# Side chains at the interface of an APOBEC-3G minibinder

The target was the DNA dC->dU-editing enzyme APOBEC-3G.

Target sequence: MNPQMRNPVEAMYPGTFYFQFKNLWEANNRNETWLCFTVEVIKQRSTVSWERGVFQNQVDPETHCHAERCFLSWFRDNPLSPKKNYQVTWYTSWSPCPECAGEVAEFLARYSNVQLTIYTARLYYFWDTDYQEGLRSLSEEGASVEIMGYEDFKYCWENFVCDDGEPFKPWKGINTNFRFLERHLRKILQ

Starting minibinder: EEKEVFFQIYPYEEGTLLLVVAPNDKDIYVFKVTSEMLDQDFTKETKDYTIKFDGENKTVTVVPKQ

Predicted structure:
Amino acid sequence: MNPQMRNPVEAMYPGTFYFQFKNLWEANNRNETWLCFTVEVIKQRSTVSWERGVFQNQVDPETHCHAERCFLSWFRDNPLSPKKNYQVTWYTSWSPCPECAGEVAEFLARYSNVQLTIYTARLYYFWDTDYQEGLRSLSEEGASVEIMGYEDFKYCWENFVCDDGEPFKPWKGINTNFRFLERHLRKILQ
Amino acid sequence: EEKEVFFQIYPYEEGTLLLVVAPNDKDIYVFKVTSEMLDQDFTKETKDYTIKFDGENKTVTVVPKQ
Repeated sequence: MNPQMRNPVEAMYPGTFYFQFKNLWEANNRNETWLCFTVEVIKQRSTVSWERGVFQNQVDPETHCHAERCFLSWFRDNPLSPKKNYQVTWYTSWSPCPECAGEVAEFLARYSNVQLTIYTARLYYFWDTDYQEGLRSLSEEGASVEIMGYEDFKYCWENFVCDDGEPFKPWKGINTNFRFLERHLRKILQ
Repeated sequence: EEKEVFFQIYPYEEGTLLLVVAPNDKDIYVFKVTSEMLDQDFTKETKDYTIKFDGENKTVTVVPKQ
């Protein structure tokens, strides 16, 4: 495919962040995944370099790529070295679909020098057994899968949003919905 | 007794959304709805619950059945 078309951007607009990452109900049009990431290169217990960025689903006529696949394509090409250890953190608006979860699990199985932690704002189709098995496969390959709480949303606001110095404004229900989702994720990963 | 519960709206097929309601950690109910329905009050009946959607406040409450 076209890995060059999958370069991450530095940040998103505030309206996009609140629309895409709120862990509240949504009527429609949240059918895309946004993915904020950090990649840290680790040497002797210290971070010696790192990158950050944002991917979203690509839906233009030339390419169609889930945010997770866009990240994996970019990461392999920029360049992934077997001589380094990587700590990768994702902050995603939706947890991955079964196909993307399988691709990520396969990637982690292939590259033992990569540790992945996923914080997701919401669990996509969490009642569906295929989606549950996808999350289990990630955990079985050593990824940490977690629900975004207040501090994770605040971190993303401060580091991945063009906020012009405006403070993060939490929403009513942020902690209640976090606790609900966290209990369900825990049950899925048992 | 009436209780406000977790719910979420999920995308689905053309013109259809899923209303997912979780009255507790075990029960999950999935209903097909439209955007127009989400602007109005409506009720869904299940074996164990009467489920009420409040279109103005965007909340879901449940009443257990006997």

All structures and outcomes here were computed rather than measured, and real binding may differ.

## The central strands and their neighbors

The first mutant, Tyr10Leu with Ala22Tyr, was predicted to be strongly destabilizing for binding relative to the starting design, the initial reference. Binder Tyr10 had nestled among target Trp94, Tyr124, Tyr125, Phe126 and Trp127 and hydrogen-bonded to the Leu123 backbone, while binder Ala22 touched target Phe180. The mutant had no reliable placement, perhaps because leucine lacks tyrosine's ring and hydroxyl, or because position 22 became crowded.

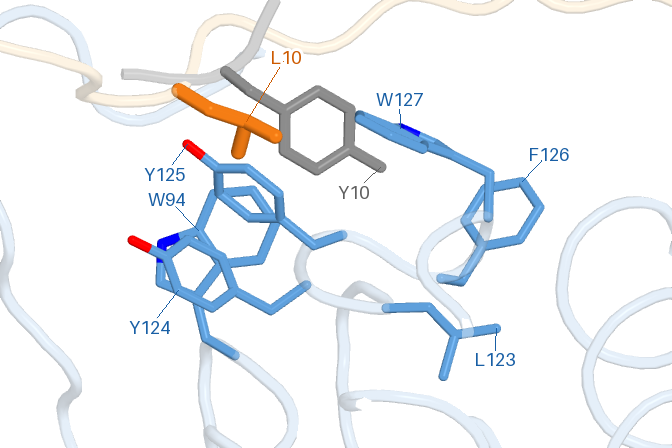
Tyr10Leu, old side chain gray and new orange, with target Trp94 and Leu123 through Trp127 in blue. Throughout, dashed lines are the polar contacts of just the one model drawn; the text counts only contacts that most of the models share.

Lys58Gln brought a loss in predicted affinity. Both side chains rested on target Trp25, but the binder's first strand lost contact with target Asn177 and Ala27, along with a hydrogen bond to the Leu24 backbone. Lysine may have helped seat that strand indirectly.

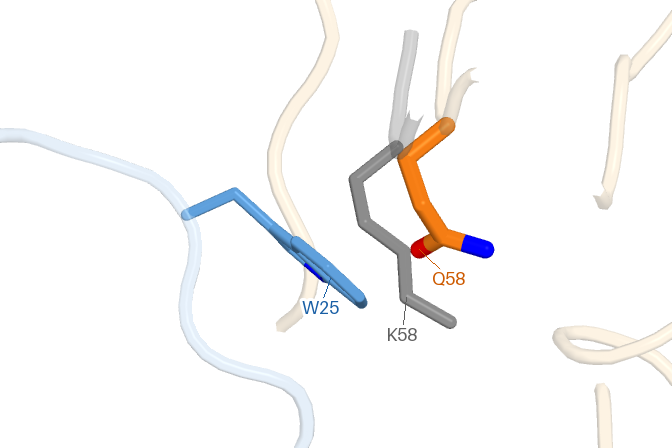
Lys58Gln beside target Trp25.

With Val30Ile, modelled binding was about as strong as in the reference, which stayed unchanged. Isoleucine met target Trp127 just as valine had, so its extra carbon apparently added little. Binder Ile9 and Ile28 slipped off target Ala27 and Trp127, respectively.

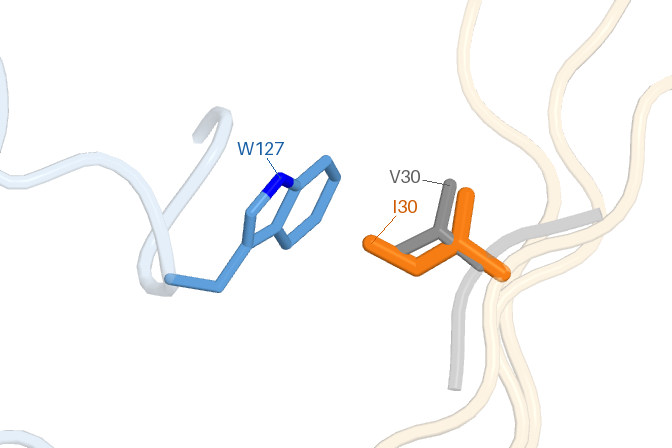
Val30Ile beside target Trp127.

Tyr10Trp with Asp25Ser was computed to be highly destabilizing for binding, leaving no trustworthy bound structure. Tryptophan may have been too bulky for tyrosine's aromatic niche, while serine gave up the charge behind binder Asp25's salt bridge to target Arg183. Either could have been responsible.

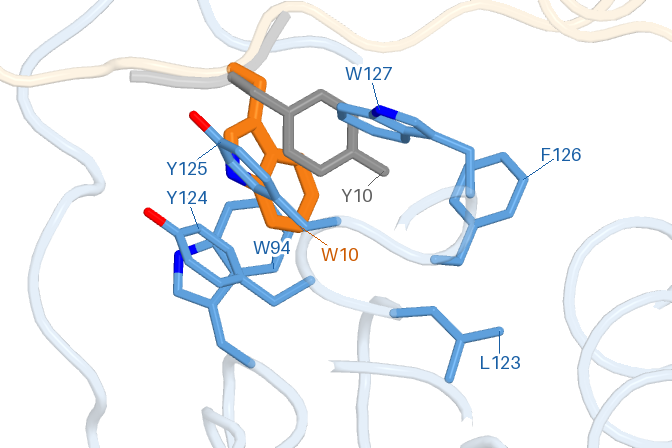
Tyr10Trp, overlaid on the earlier design's pose, with target Trp94 and Leu123 through Trp127.

Phe6Ala lowered the expected affinity. Binder Phe6, on the first strand, had lain against Asn177 and Phe180 of a target helix. Trimming it to a methyl group left the binder's placement uncertain, suggesting that the ring helped anchor it.

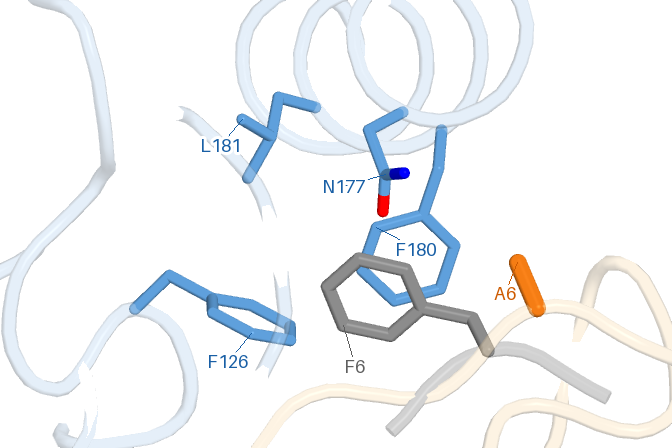
Phe6Ala near target Phe126, Asn177, Phe180 and Leu181.

The Leu18Lys mutant was predicted to bind more weakly than the reference. From the binder's second strand, Leu18 had pressed against target Tyr125 and Trp127. Lysine yielded no dependable complex, plausibly because burying a charge against these rings is costly.

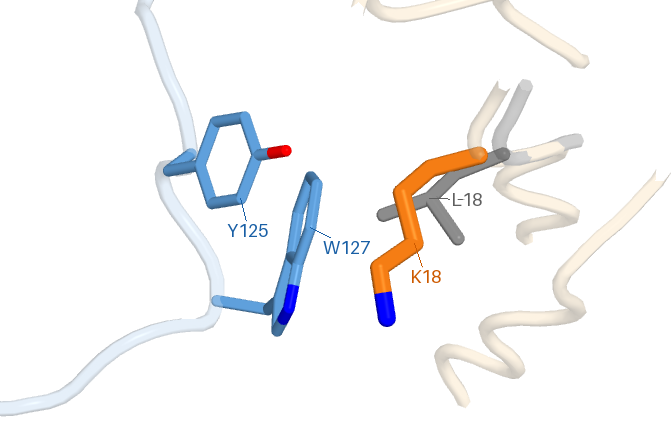
Leu18Lys beside target Tyr125 and Trp127.

Phe7Leu with Ala22Tyr severely destabilized the modelled interaction, and no clear docking emerged. Binder Phe7 had leaned on target Trp25, and binder Ala22 on target Phe180. Crowding at position 22 would fit the first mutant too, but Ala22Tyr was never tested alone.

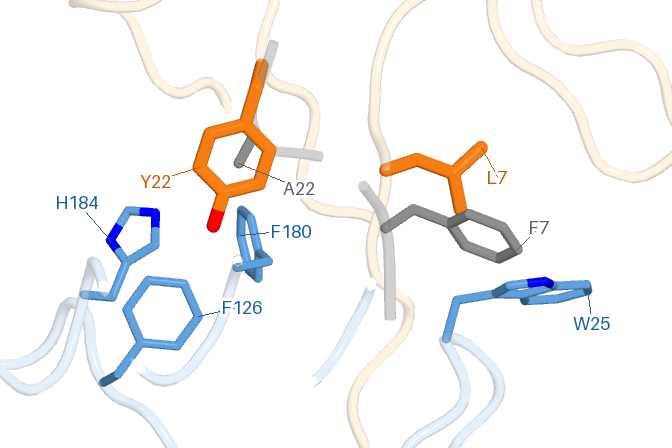
Ala22Tyr and Phe7Leu with target Trp25, Phe126, Phe180 and His184.

Phe6Met with Asp25Trp cost predicted affinity. Both positions had faced the target helix: one substitution removed the ring against its Phe180, the other the acid paired with its Arg183. The resulting structure was too uncertain to show which mattered more.

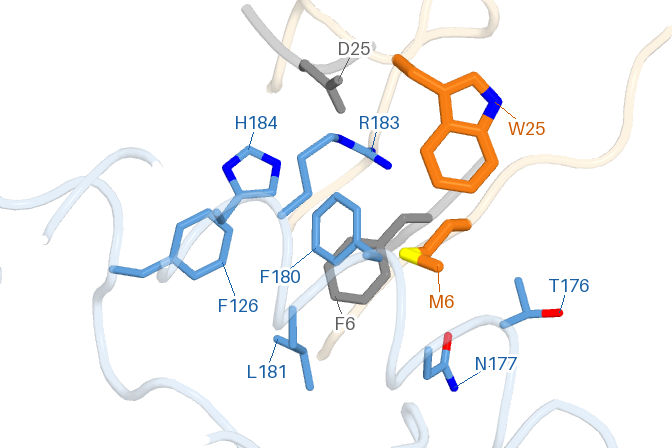
Phe6Met and Asp25Trp with target residues including Asn177, Phe180 and Arg183.

With Leu18Asp, computed binding was weaker than in the reference, and the binder had no settled position. Both charges had now fared worse than leucine, suggesting that target Tyr125 and Trp127 preferred a nonpolar partner.

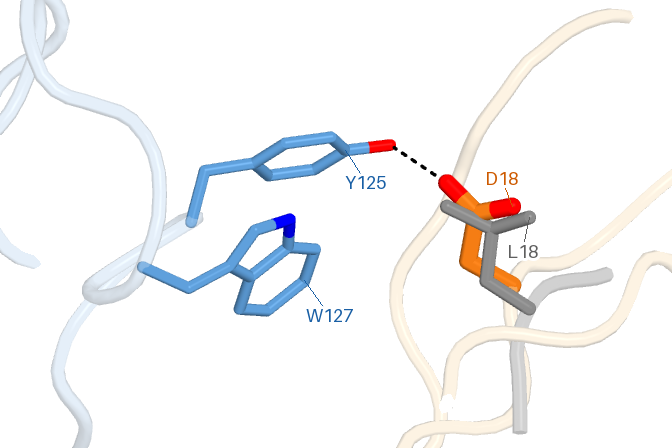
Leu18Asp beside target Tyr125 and Trp127.

## Facing the target's Trp25 and Trp127 loops

Pro11Gln with Leu17Glu was predicted to destabilize binding greatly. Binder Pro11 had touched target Asn31 and Tyr124, its backbone hydrogen-bonding to Tyr125, while binder Leu17 met target Asn28. The new contacts could not be assigned. Losing proline's rigidity or adding a charge might each have hurt.

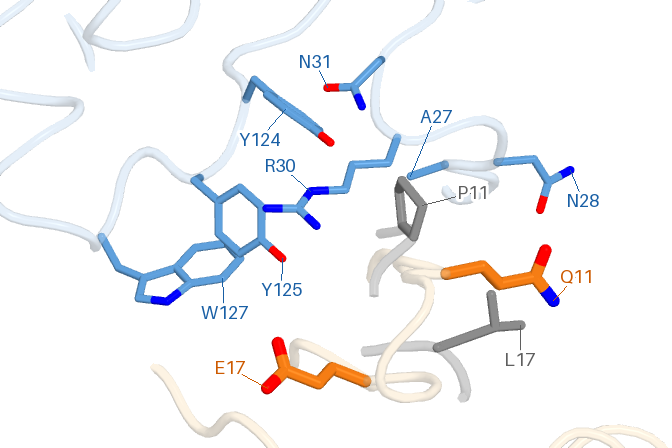
Pro11Gln and Leu17Glu with target residues including Asn28, Asn31, Tyr124 and Tyr125.

Phe7Ile with Val20Leu gave a large gain in predicted affinity and became the new reference. Both positions kept their target partners: Trp25 for position 7, Phe126 and Trp127 for position 20. Binder Gln8 gained contact with target Trp94, and binder Phe53 with target Trp25, while binder Ile9, Tyr10 and Ile28 lost target Ala27, Phe126 and Trp127, respectively. Leucine's longer reach may have filled space better, or isoleucine may have let target Trp25 settle closer; their contributions were not separated.

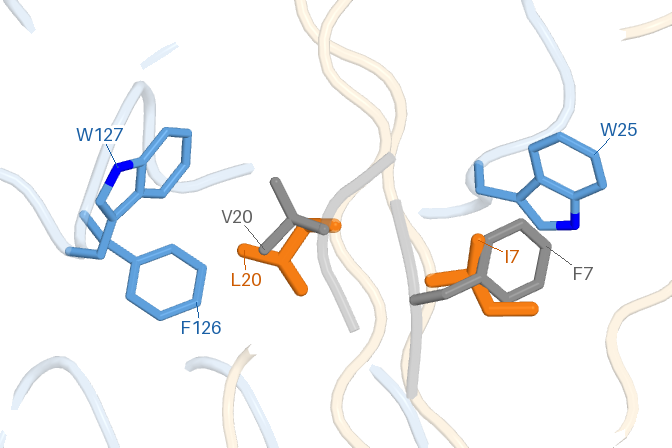
Val20Leu and Phe7Ile with target Trp25, Phe126 and Trp127.

With Ile7Met and Tyr12Trp, modelled binding was weaker than in this new reference. Binder Trp12 rested on target Tyr125, which the old tyrosine had only grazed. Target Trp25 still met position 7 and gained a backbone hydrogen bond from binder Gln8, but parted from binder Phe53. Flexible methionine may have shaped that site less well than branched isoleucine, though the new tryptophan could also have been at fault.

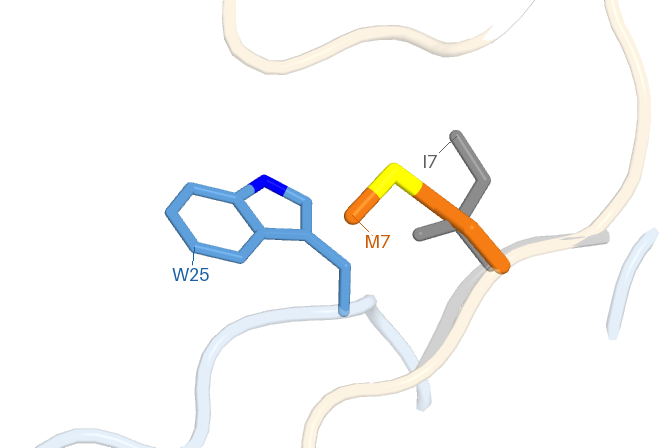
Ile7Met beside target Trp25.

Leu20Phe caused a large loss in computed affinity. The ring kept target Phe126 and Trp127 and also reached Phe180. Binder Leu17 picked up target Asn28, but binder Ile28 lost target Phe126. Phenylalanine probably overfilled a space that suited leucine.

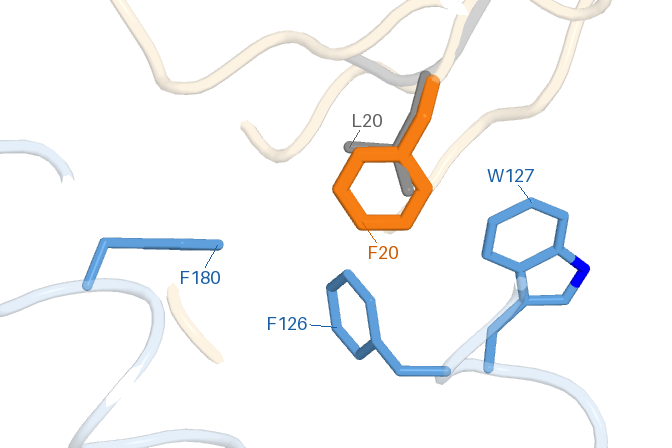
Leu20Phe among target Phe126, Trp127 and Phe180.

Ile9Gln with Tyr10Ile was destabilizing for predicted binding. Where binder Ile9 had simply touched target Trp25, glutamine extended to Glu26 and Ala27 and formed hydrogen bonds with that loop's backbone. Binder Ile10 kept target Tyr124, Tyr125 and Trp127 but lost Trp94 and the hydrogen bond to Leu123, while binder Pro11 traded target Tyr124 for Trp94. The new polar contacts may not have repaid the loss of aromatic packing.

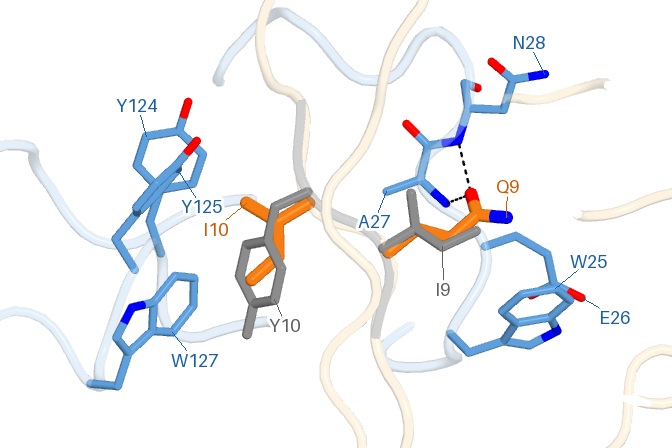
Tyr10Ile and Ile9Gln with target Trp25 through Asn28, Tyr124, Tyr125 and Trp127.

The mutant combining Ile9Leu and Ala22Lys was expected to bind far more weakly than the reference, and its orientation was unresolved. Binder Ile9 had contacted target Trp25, and binder Ala22 target Phe180. A long, charged residue at position 22 seemed the likelier problem, although leucine's different branching could have contributed.

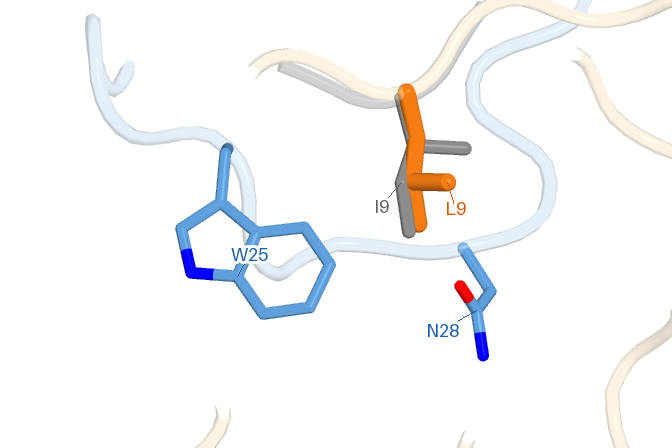
Ile9Leu near target Trp25 and Asn28.

## Along the target helix

Asp25Glu reduced predicted affinity. This binder loop residue kept its salt bridge to target Arg183 and its backbone hydrogen bond to target His184, but lost the one to target Lys187. With charge preserved, the extra length presumably shifted the loop.

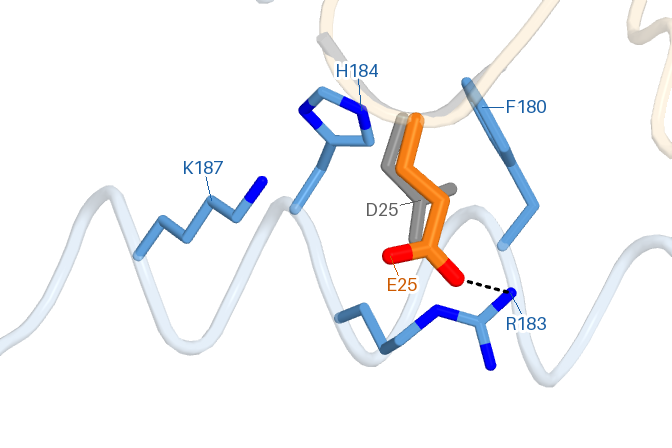
Asp25Glu with target Phe180, Arg183, His184 and Lys187.

With Phe6Tyr, modelled binding was far stronger than in the reference, and the substitution was kept. Tyrosine retained the ring's contacts with target Asn177, Phe180 and Leu181. Elsewhere, binder Gln8 gained packing against target Trp25 and a hydrogen bond to Arg30, and binder Leu17 reached target Asn29. Hydrogen bonds from binder Tyr10 to target Leu123 and binder Asp25 to target Lys187 disappeared. The added hydroxyl had no evident partner, so the local contacts did not explain the gain.

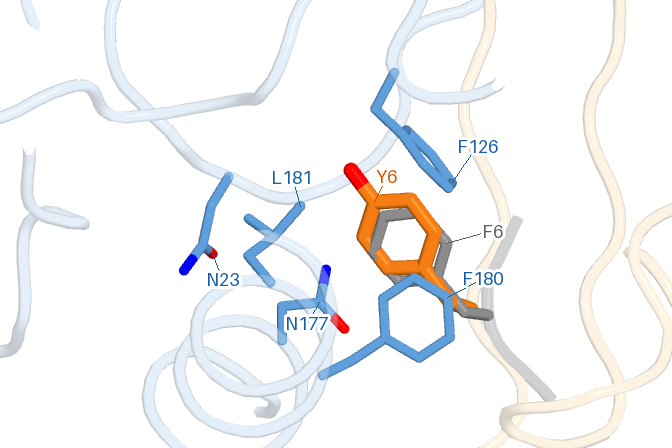
Phe6Tyr with target Asn23, Phe126, Asn177, Phe180 and Leu181.

## The whole interface

The best design carried Phe6Tyr, Phe7Ile and Val20Leu. Its predicted binding was far better than the starting design's, and its interface was modelled with confidence.

Final sequence: EEKEVYIQIYPYEEGTLLLLVAPNDKDIYVFKVTSEMLDQDFTKETKDYTIKFDGENKTVTVVPKQ

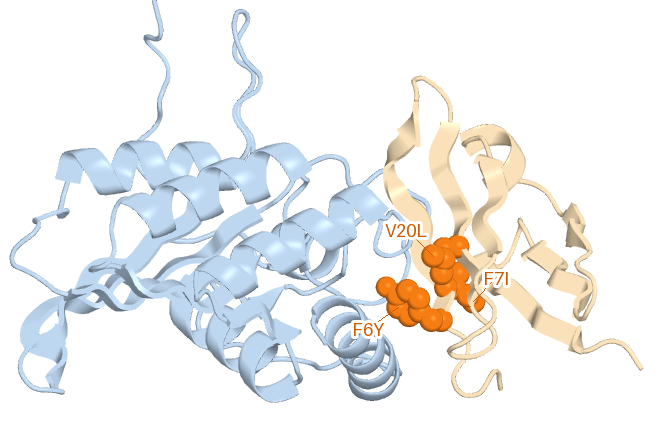
The final complex, with the target pale blue, the binder pale orange and the substituted side chains as orange spheres.

The predictions favored strands presenting closely fitted, largely nonpolar side chains to the target's aromatic residues. On the binder, that meant a ring at position 6, preferably tyrosine, against target Phe180, and leucines at 18 and 20 against target Tyr125 through Trp127. Position 30 accepted valine or isoleucine. Binder Ile7, Gln8, Ile9, Phe53, Lys58 and Val60 surrounded target Trp25, while the short acid of binder Asp25 paired with target Arg183. Binder Tyr10 and Pro11 near target Tyr124, and the small binder Ala22, also looked worth keeping, though they were only changed in double mutants.

The predictions argued against a charge at binder position 18, phenylalanine at 20, glutamate at 25, glutamine at 58, losing the ring at 6 and, less certainly, bulk at 22. Fit appeared to matter more than reaching additional target residues.